# Reading a minibinder's interface with a DUF4440 protein

How can a small helical protein grip a surface where oily side chains lie among charged groups and loop backbone? Covering the nonpolar parts is favorable, but any polar group stripped of water needs a new partner. That is the problem posed by this site on a bacterial DUF4440 domain-containing protein.

Target: MTVQADLAAFFADYVEAFARRDPDRLSDLWEPVGLFPSPTGNFAMPRAAFRDHCVTLMEFYRQQGVVRPVGDLLSAEALFPDVAQARMAYRMLGEAGEIIATWEHVYILRRSDRWRISLTIADGEMAAWADKGVDL

Starting binder, 82 residues: MKTLKELLEELLERLIKEYPEQAGPEIKYFKDNVDKYVEGKTDSEALKKLAKDFAAKLGDGFSPIVFKFYNELQKIKKELKQ

Predicted complex (target, then binder):
Amino acid sequence: MTVQADLAAFFADYVEAFARRDPDRLSDLWEPVGLFPSPTGNFAMPRAAFRDHCVTLMEFYRQQGVVRPVGDLLSAEALFPDVAQARMAYRMLGEAGEIIATWEHVYILRRSDRWRISLTIADGEMAAWADKGVDL
Amino acid sequence: MKTLKELLEELLERLIKEYPEQAGPEIKYFKDNVDKYVEGKTDSEALKKLAKDFAAKLGDGFSPIVFKFYNELQKIKKELKQ
Repeated sequence: MTVQADLAAFFADYVEAFARRDPDRLSDLWEPVGLFPSPTGNFAMPRAAFRDHCVTLMEFYRQQGVVRPVGDLLSAEALFPDVAQARMAYRMLGEAGEIIATWEHVYILRRSDRWRISLTIADGEMAAWADKGVDL
Repeated sequence: MKTLKELLEELLERLIKEYPEQAGPEIKYFKDNVDKYVEGKTDSEALKKLAKDFAAKLGDGFSPIVFKFYNELQKIKKELKQ
């Protein structure tokens, strides 16, 4: 099975876990410590902290009117046999099917017994929410 | 009854204590400048401007802190309506 097929299945599972609000599954799909590197800093989360972050994120999305996250795998590339890079495009849909916000994330994943996310690099999520205007 | 200024200062102080190594100086900037956000604005205007500037300052790399901040601002807004 190709890395593209593996990661397509992985991110289908990942997006579905967000859609059904399953933070335990989301955290299991990450490594025991996940990283959020960026030009402004680097944030590390152990699995328990990441689970709490997922709960926070799901509540925020609900407050913005998101009812269905949709993800499209834009690229998947094996860097080594058990290490891959992926880029995902997300569309956050409202109840009427309208696009509330869009952004992309880049991921590094590692395969041991299964694929897990090691880190993500957000490409514009904060800007997307700023452009929409966060409902408070 | 606490003012918007007091609620924001308390929130930002809690976040500094929770994330001292990650984004302490960035969060402290906002704690030290709450007056600039609340003066001459409605509560809604102040919260919206603060949310926007906080996200811009911390950026995608500290997005977990920003999402928590958004949720806490929502709670403050709800509290002020009562």

Every structure here is a prediction, and every effect comes from comparing modelled interfaces, with nothing measured. Each variant is made from the parent, the best design so far. Residues belong to the binder unless marked as the target's.

## A51→F

Problem: Is A51→F predicted to help or hurt the interaction with the target?

Solution: Help. In helix 3, alanine only grazes target L136, whereas phenylalanine packs against target V134 and L136. S44, L47 and K48 also gain contacts with that leucine, although N71 loses a hydrogen bond to target T56. The ring probably gives the target's terminal loop a nonpolar surface to settle on. This variant becomes the parent.

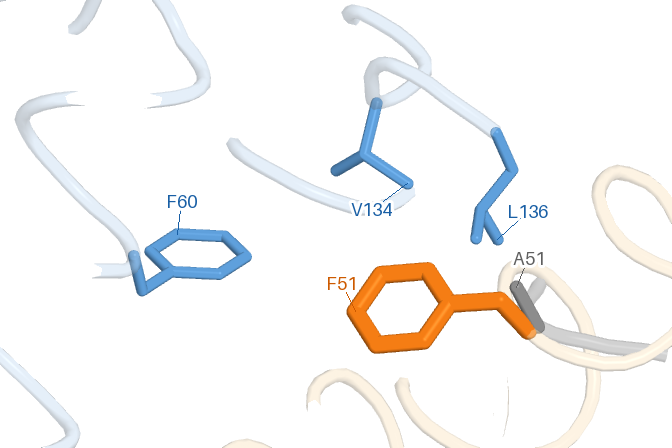
A51→F beside target F60, V134 and L136, with the old side chain gray, the new one orange and target residues blue. Dashes in these pictures mark polar contacts in a single prediction; only those that persist from model to model count as bonds in the text.

## S44→D, L47→I, D60→S and Y70→R

Problem: Is this combination a predicted upgrade over the parent?

Solution: No, a steep downgrade. In the parent, S44 and L47 of helix 3 and Y70 of helix 4 engage target L136, while loop residue D60 hydrogen-bonds to the backbone of target G124, E125 and M126. The variant has no reliable placement, and no single replacement can be blamed.

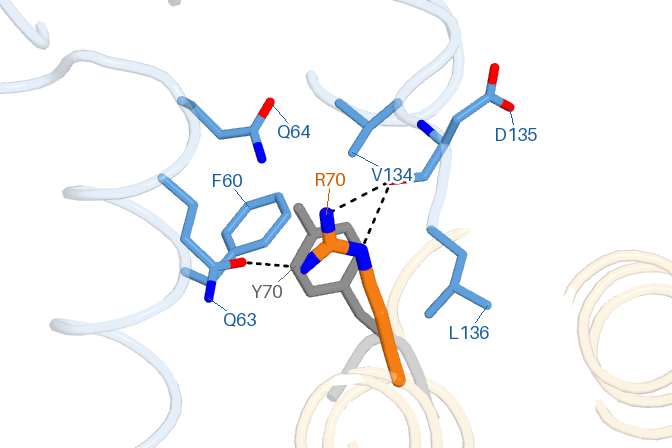
Y70→R with target F60, Q63, Q64 and V134 to L136.

## D60→V

Problem: Is D60→V deleterious to predicted binding?

Solution: Yes, severely. Aspartate packs against target A122 and M126 and hydrogen-bonds to the backbone from target G124 to M126. Valine gives up all of this and touches target P39 instead. A carboxylate suits exposed backbone NH groups, so the likely cause is the loss of a polar anchor.

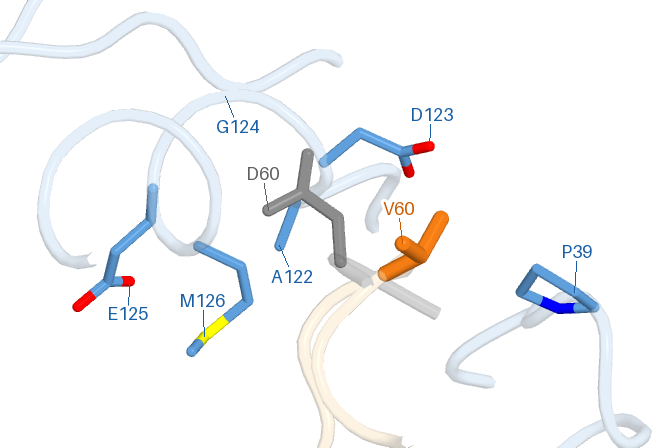
D60→V with target P39 and A122 to M126.

## Y19→W, G61→K, F62→I and Q74→L

Problem: Do these replacements leave predicted binding better or worse?

Solution: Much worse. Among the loop positions, W19 still touches target F43, K61 keeps the backbone bond to target S38 and adds contact with T40, and I62 trades target T40 and G41 for F43. In helix 4, L74 meets target Q63 but loses glutamine's hold on target D135 and L136. A looser terminal loop may contribute, but the effects cannot be separated.

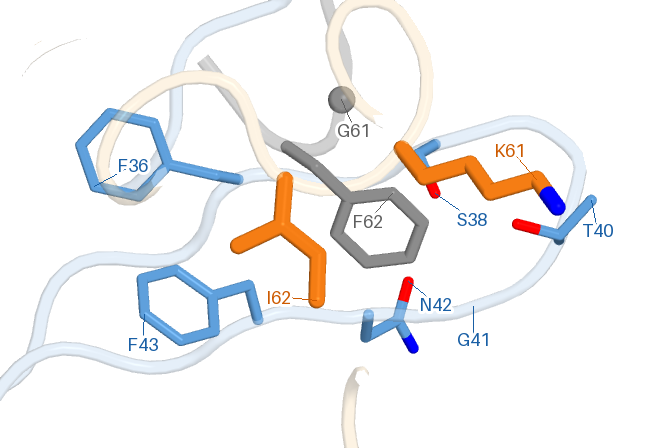
G61→K and F62→I with target S38 and T40 to F43.

## Q22→Y

Problem: Is the Q22→Y variant predicted to be the better binder?

Solution: No, it is predicted worse. Tyrosine keeps this loop position's contact with target F43 and adds target N42, while K52 loses its packing on target A130. The local contacts do not explain the decline.

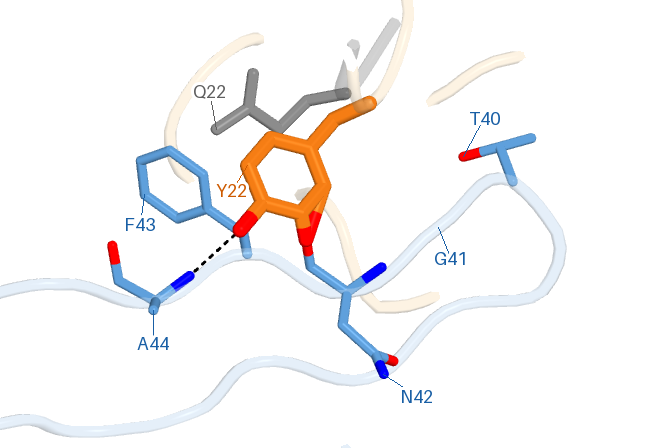
Q22→Y with target T40 to A44.

## K48→Y

Problem: What consequence does K48→Y have for modelled binding?

Solution: It becomes far weaker. The helix 3 lysine lies against target L136, but the tyrosine variant yields no trustworthy complex. A rigid ring may not fit where a flexible chain does, or the positive charge may matter near the target's acidic end.

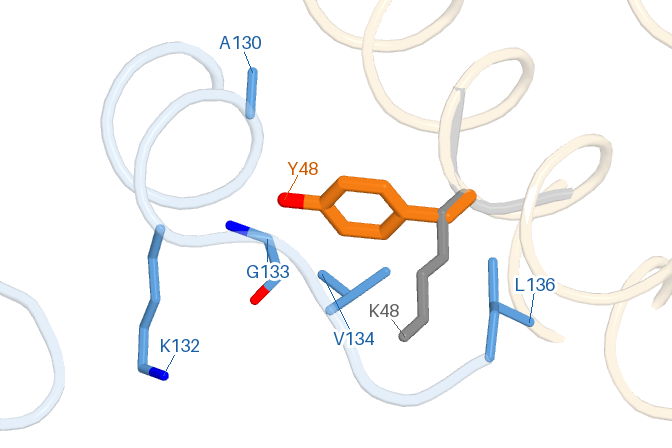
K48→Y, overlaid on the parent's pose, with target A130, V134 and L136.

## Y70→R

Problem: Would Y70→R alone be expected to help or hurt?

Solution: Hurt, badly. Tyrosine packs against target F60, Q63, V134, D135 and L136, and hydrogen-bonds to target Q63, Q64 and the D135 backbone. Arginine keeps the bonds to Q63 and D135 but packs only on F60 and L136. The binder shifts, and S44, K48 and F51 lose contacts with the terminal loop. Hydrogen bonds apparently cannot substitute for a well-fitting ring.

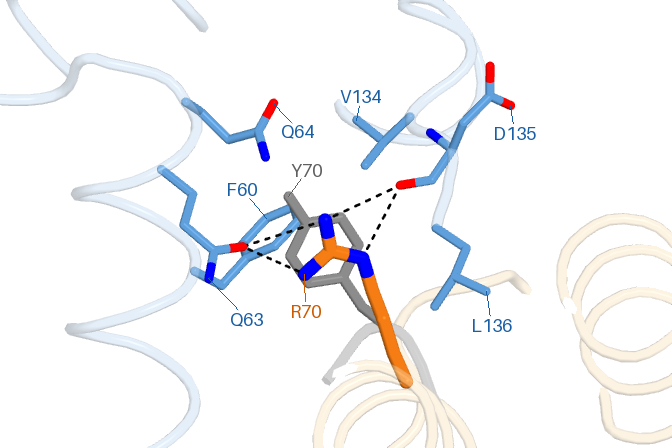
Y70→R with target F60, Q63, Q64 and V134 to L136.

## Q22→H

Problem: Is Q22→H an upgrade in predicted binding?

Solution: No, it is a sideways move. Histidine touches target F43 just as glutamine does, and F62 gains contact there too. This position seems to accept a modest polar side chain more readily than bulky tyrosine. The parent keeps Q22.

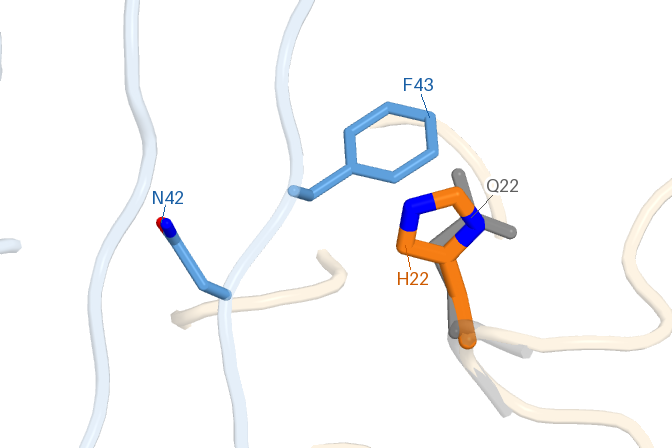
Q22→H with target N42 and F43.

## F67→Y

Problem: Is F67→Y predicted to be deleterious to binding?

Solution: No, it is advantageous. The helix 4 ring keeps its packing against target H53, L57, F60, E125, M126 and W129, and the tyrosine adds hydrogen bonds to target E125 and W129. The hydroxyl probably pays for its burial by finding polar partners in an otherwise oily pocket. This variant is the new parent.

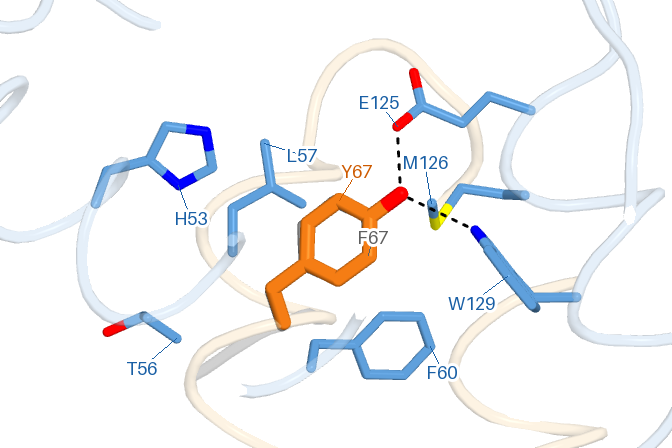
F67→Y with target H53, L57, F60, E125, M126 and W129.

## E26→D, K52→L, Y67→F and K77→Y

Problem: Is binding expected to be better or worse with this set?

Solution: Far worse, with no dependable bound arrangement. In the parent, E26 of helix 2 brushes target T40, K52 of helix 3 bonds to the backbone of target A130, and K77 of helix 4 rests on target L136. Y67→F removes the pocket hydroxyl, but earlier designs dock with F67, so that reversal is unlikely to be the whole cause.

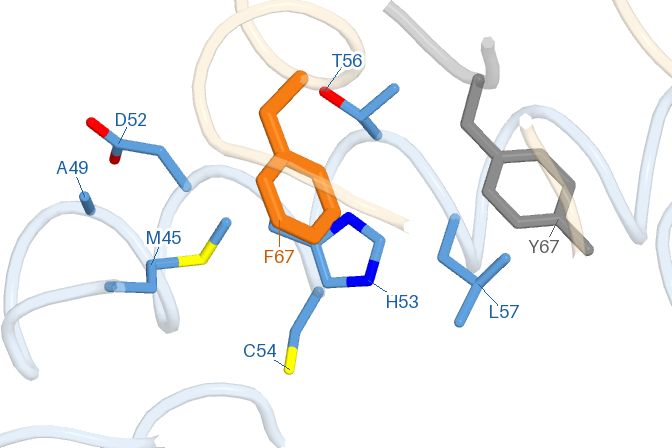
Y67→F, overlaid on the parent's pose, with target M45, H53, T56 and L57.

## N71→Q

Problem: Is the N71→Q variant predicted to bind better?

Solution: No, it is predicted comparable. The longer amide in helix 4 packs against target T56, which asparagine scarcely reaches, but Q74 lets go of target D135 and L136. Gain and loss may cancel, and the parent stands.

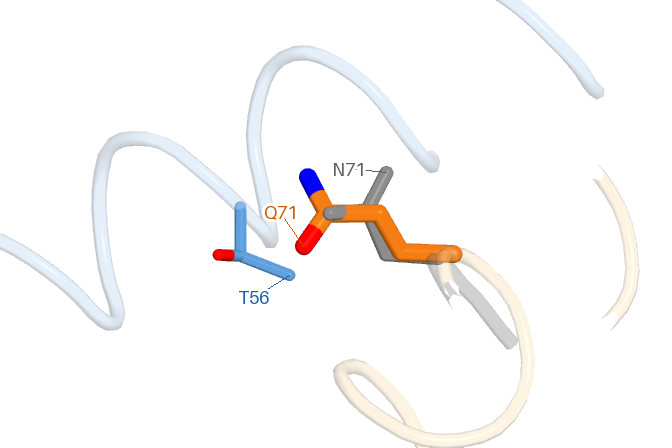
N71→Q with target T56.

## Y70→W, N71→F, L73→F and Q74→E

Problem: What do these helix 4 replacements do to predicted binding?

Solution: They weaken it greatly. W70 retains only target F60 from tyrosine's many partners. F71 reaches target E59 and Q63, but F73 and E74 make no lasting contact where their predecessors held target L136. S44 and K48 lose that leucine too. Together, the replacements appear to dislodge the terminal loop.

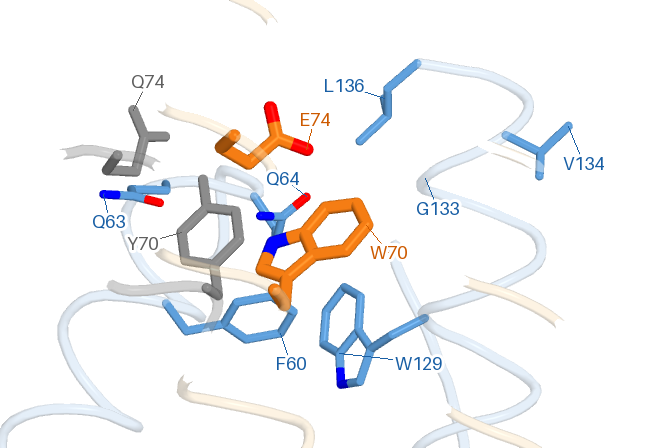
Y70→W and Q74→E with target F60, Q63, V134 and L136.

## E26→S, K48→F, S63→D and Y70→D

Problem: Are these replacements predicted to help or hurt?

Solution: They hurt greatly, and no credible pose emerges. The parent's E26 is barely involved, but K48 touches target L136, S63 of helix 4 touches target M126, and Y70 links target F60 to the terminal loop. Two new carboxylates beside nonpolar and acidic target residues are plausible liabilities, though neither is tested alone.

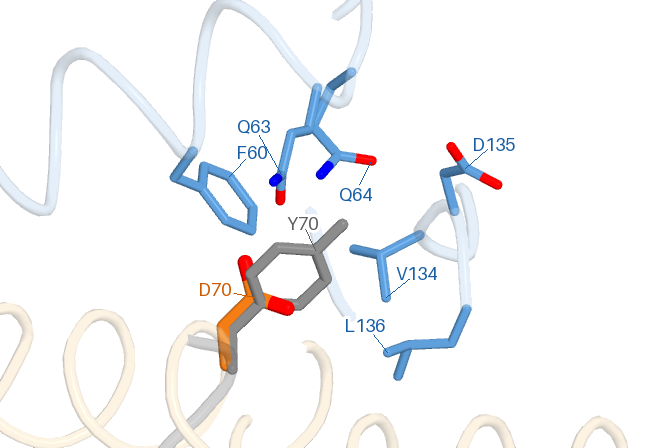
Y70→D, overlaid on the parent's pose, with target F60, Q63 and V134 to L136.

## L73→Y

Problem: Is L73→Y a predicted upgrade for binding?

Solution: No, a major downgrade. Leucine in helix 4 packs against target L136, while the tyrosine variant cannot be placed with confidence. The space may be too tight for a ring, which would also fit the lost contact in the F73 variant.

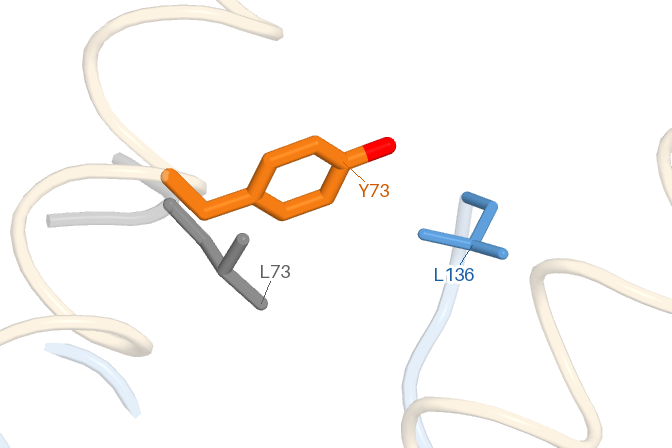
L73→Y with target L136.

## L47→Q, F62→R, S63→N and Q74→F

Problem: Is this set deleterious to modelled binding?

Solution: Yes, strongly. Q47 still touches target L136, and N63 still touches target M126 while adding a hydrogen bond to E125. R62 exchanges target G41 and F43 for a bond to T40. F74 keeps target Q63 but loses D135 and L136. The new hydrogen bonds evidently do not compensate, though the culprit is unclear.

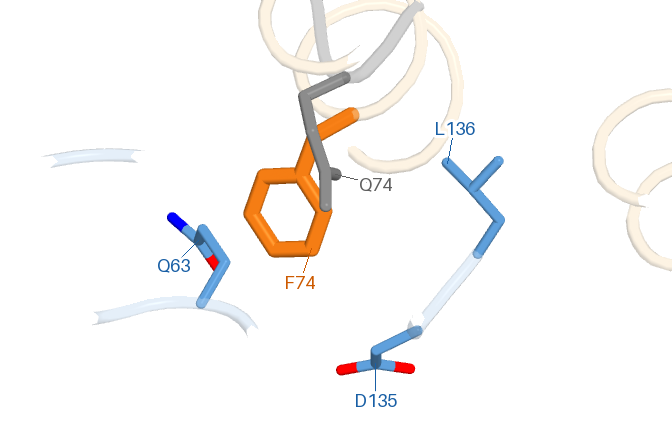
Q74→F with target Q63, D135 and L136.

## L47→F, L58→I, Y67→H and Y70→N

Problem: Does this combination make predicted binding better or worse?

Solution: Very much worse, with no convincing complex. In the parent's helix 3, L47 meets target L136 and L58 skims target T40. Y67 and Y70 both pack on target F60 and its surroundings. Making both smaller and more polar probably hollows out the interface, but that is not isolated here.

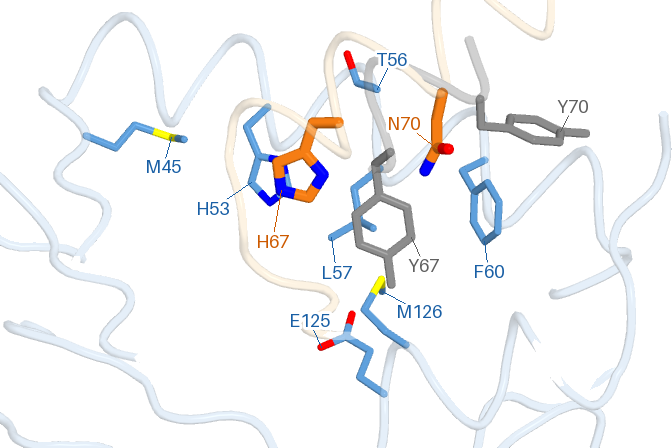
Y67→H and Y70→N, overlaid on the parent's pose, with target H53, L57, F60, E125 and M126.

## F62→H, Y70→F, N71→Q and Q74→K

Problem: Is this variant predicted to be the better binder?

Solution: Yes, it is predicted better. H62 exchanges packing on target G41 and F43 for a hydrogen bond to T40. F70 loses tyrosine's hydrogen bonds but keeps all its packing partners, and Q71 now bonds to target Q63. K74 packs on target Q63 and L136 without glutamine's bond to D135. Elsewhere, S44 and F51 lose contact with target L136.

No replacement earns individual credit, and N71→Q is neutral alone. Still, the result suggests that the ring at position 70 matters more than its hydroxyl. All four are kept.

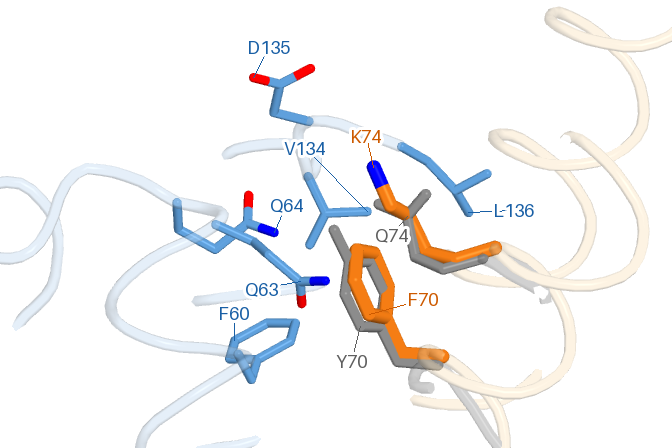
Y70→F and Q74→K with target F60, Q63, Q64 and V134 to L136.

## What the target wants

The best design overall carries A51→F, F62→H, F67→Y, Y70→F, N71→Q and Q74→K. Its interface is modelled with confidence, and its predicted binding is far better than that of the starting binder.

Final binder: MKTLKELLEELLERLIKEYPEQAGPEIKYFKDNVDKYVEGKTDSEALKKLFKDFAAKLGDGHSPIVYKFFQELKKIKKELKQ

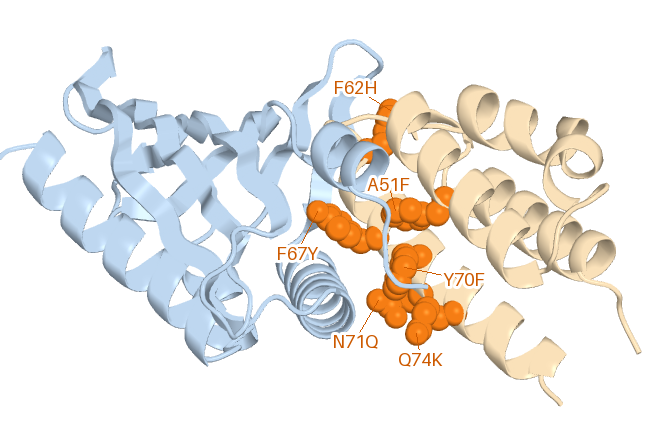
The final complex, with the target pale blue, the binder pale orange and side chains that differ from the start as orange spheres.

The predictions favor two aromatic anchors on helix 4. Position 67 is best served by tyrosine, which packs among target L57, F60 and M126 and bonds to target E125 and W129. Position 70 suits phenylalanine or tyrosine, bridging target F60 and the terminal loop. Phenylalanine at 51 supports that loop at target V134, while L47, L73, K74 and K77 surround target L136.

They also favor keeping aspartate at 60 against the backbone of target G124 to M126. H62 and Q71 supply polar partners for target T40 and Q63, although their separate worth is unproven. P64 and I65 cover target F43 in every account of the starting and final interfaces, but are never varied.

The replacements to avoid, on these predictions, are valine at 60, arginine at 70 and tyrosine at 22, 48 or 73. Extra bulk and extra hydrogen bonds appear useful only when they preserve the existing fit.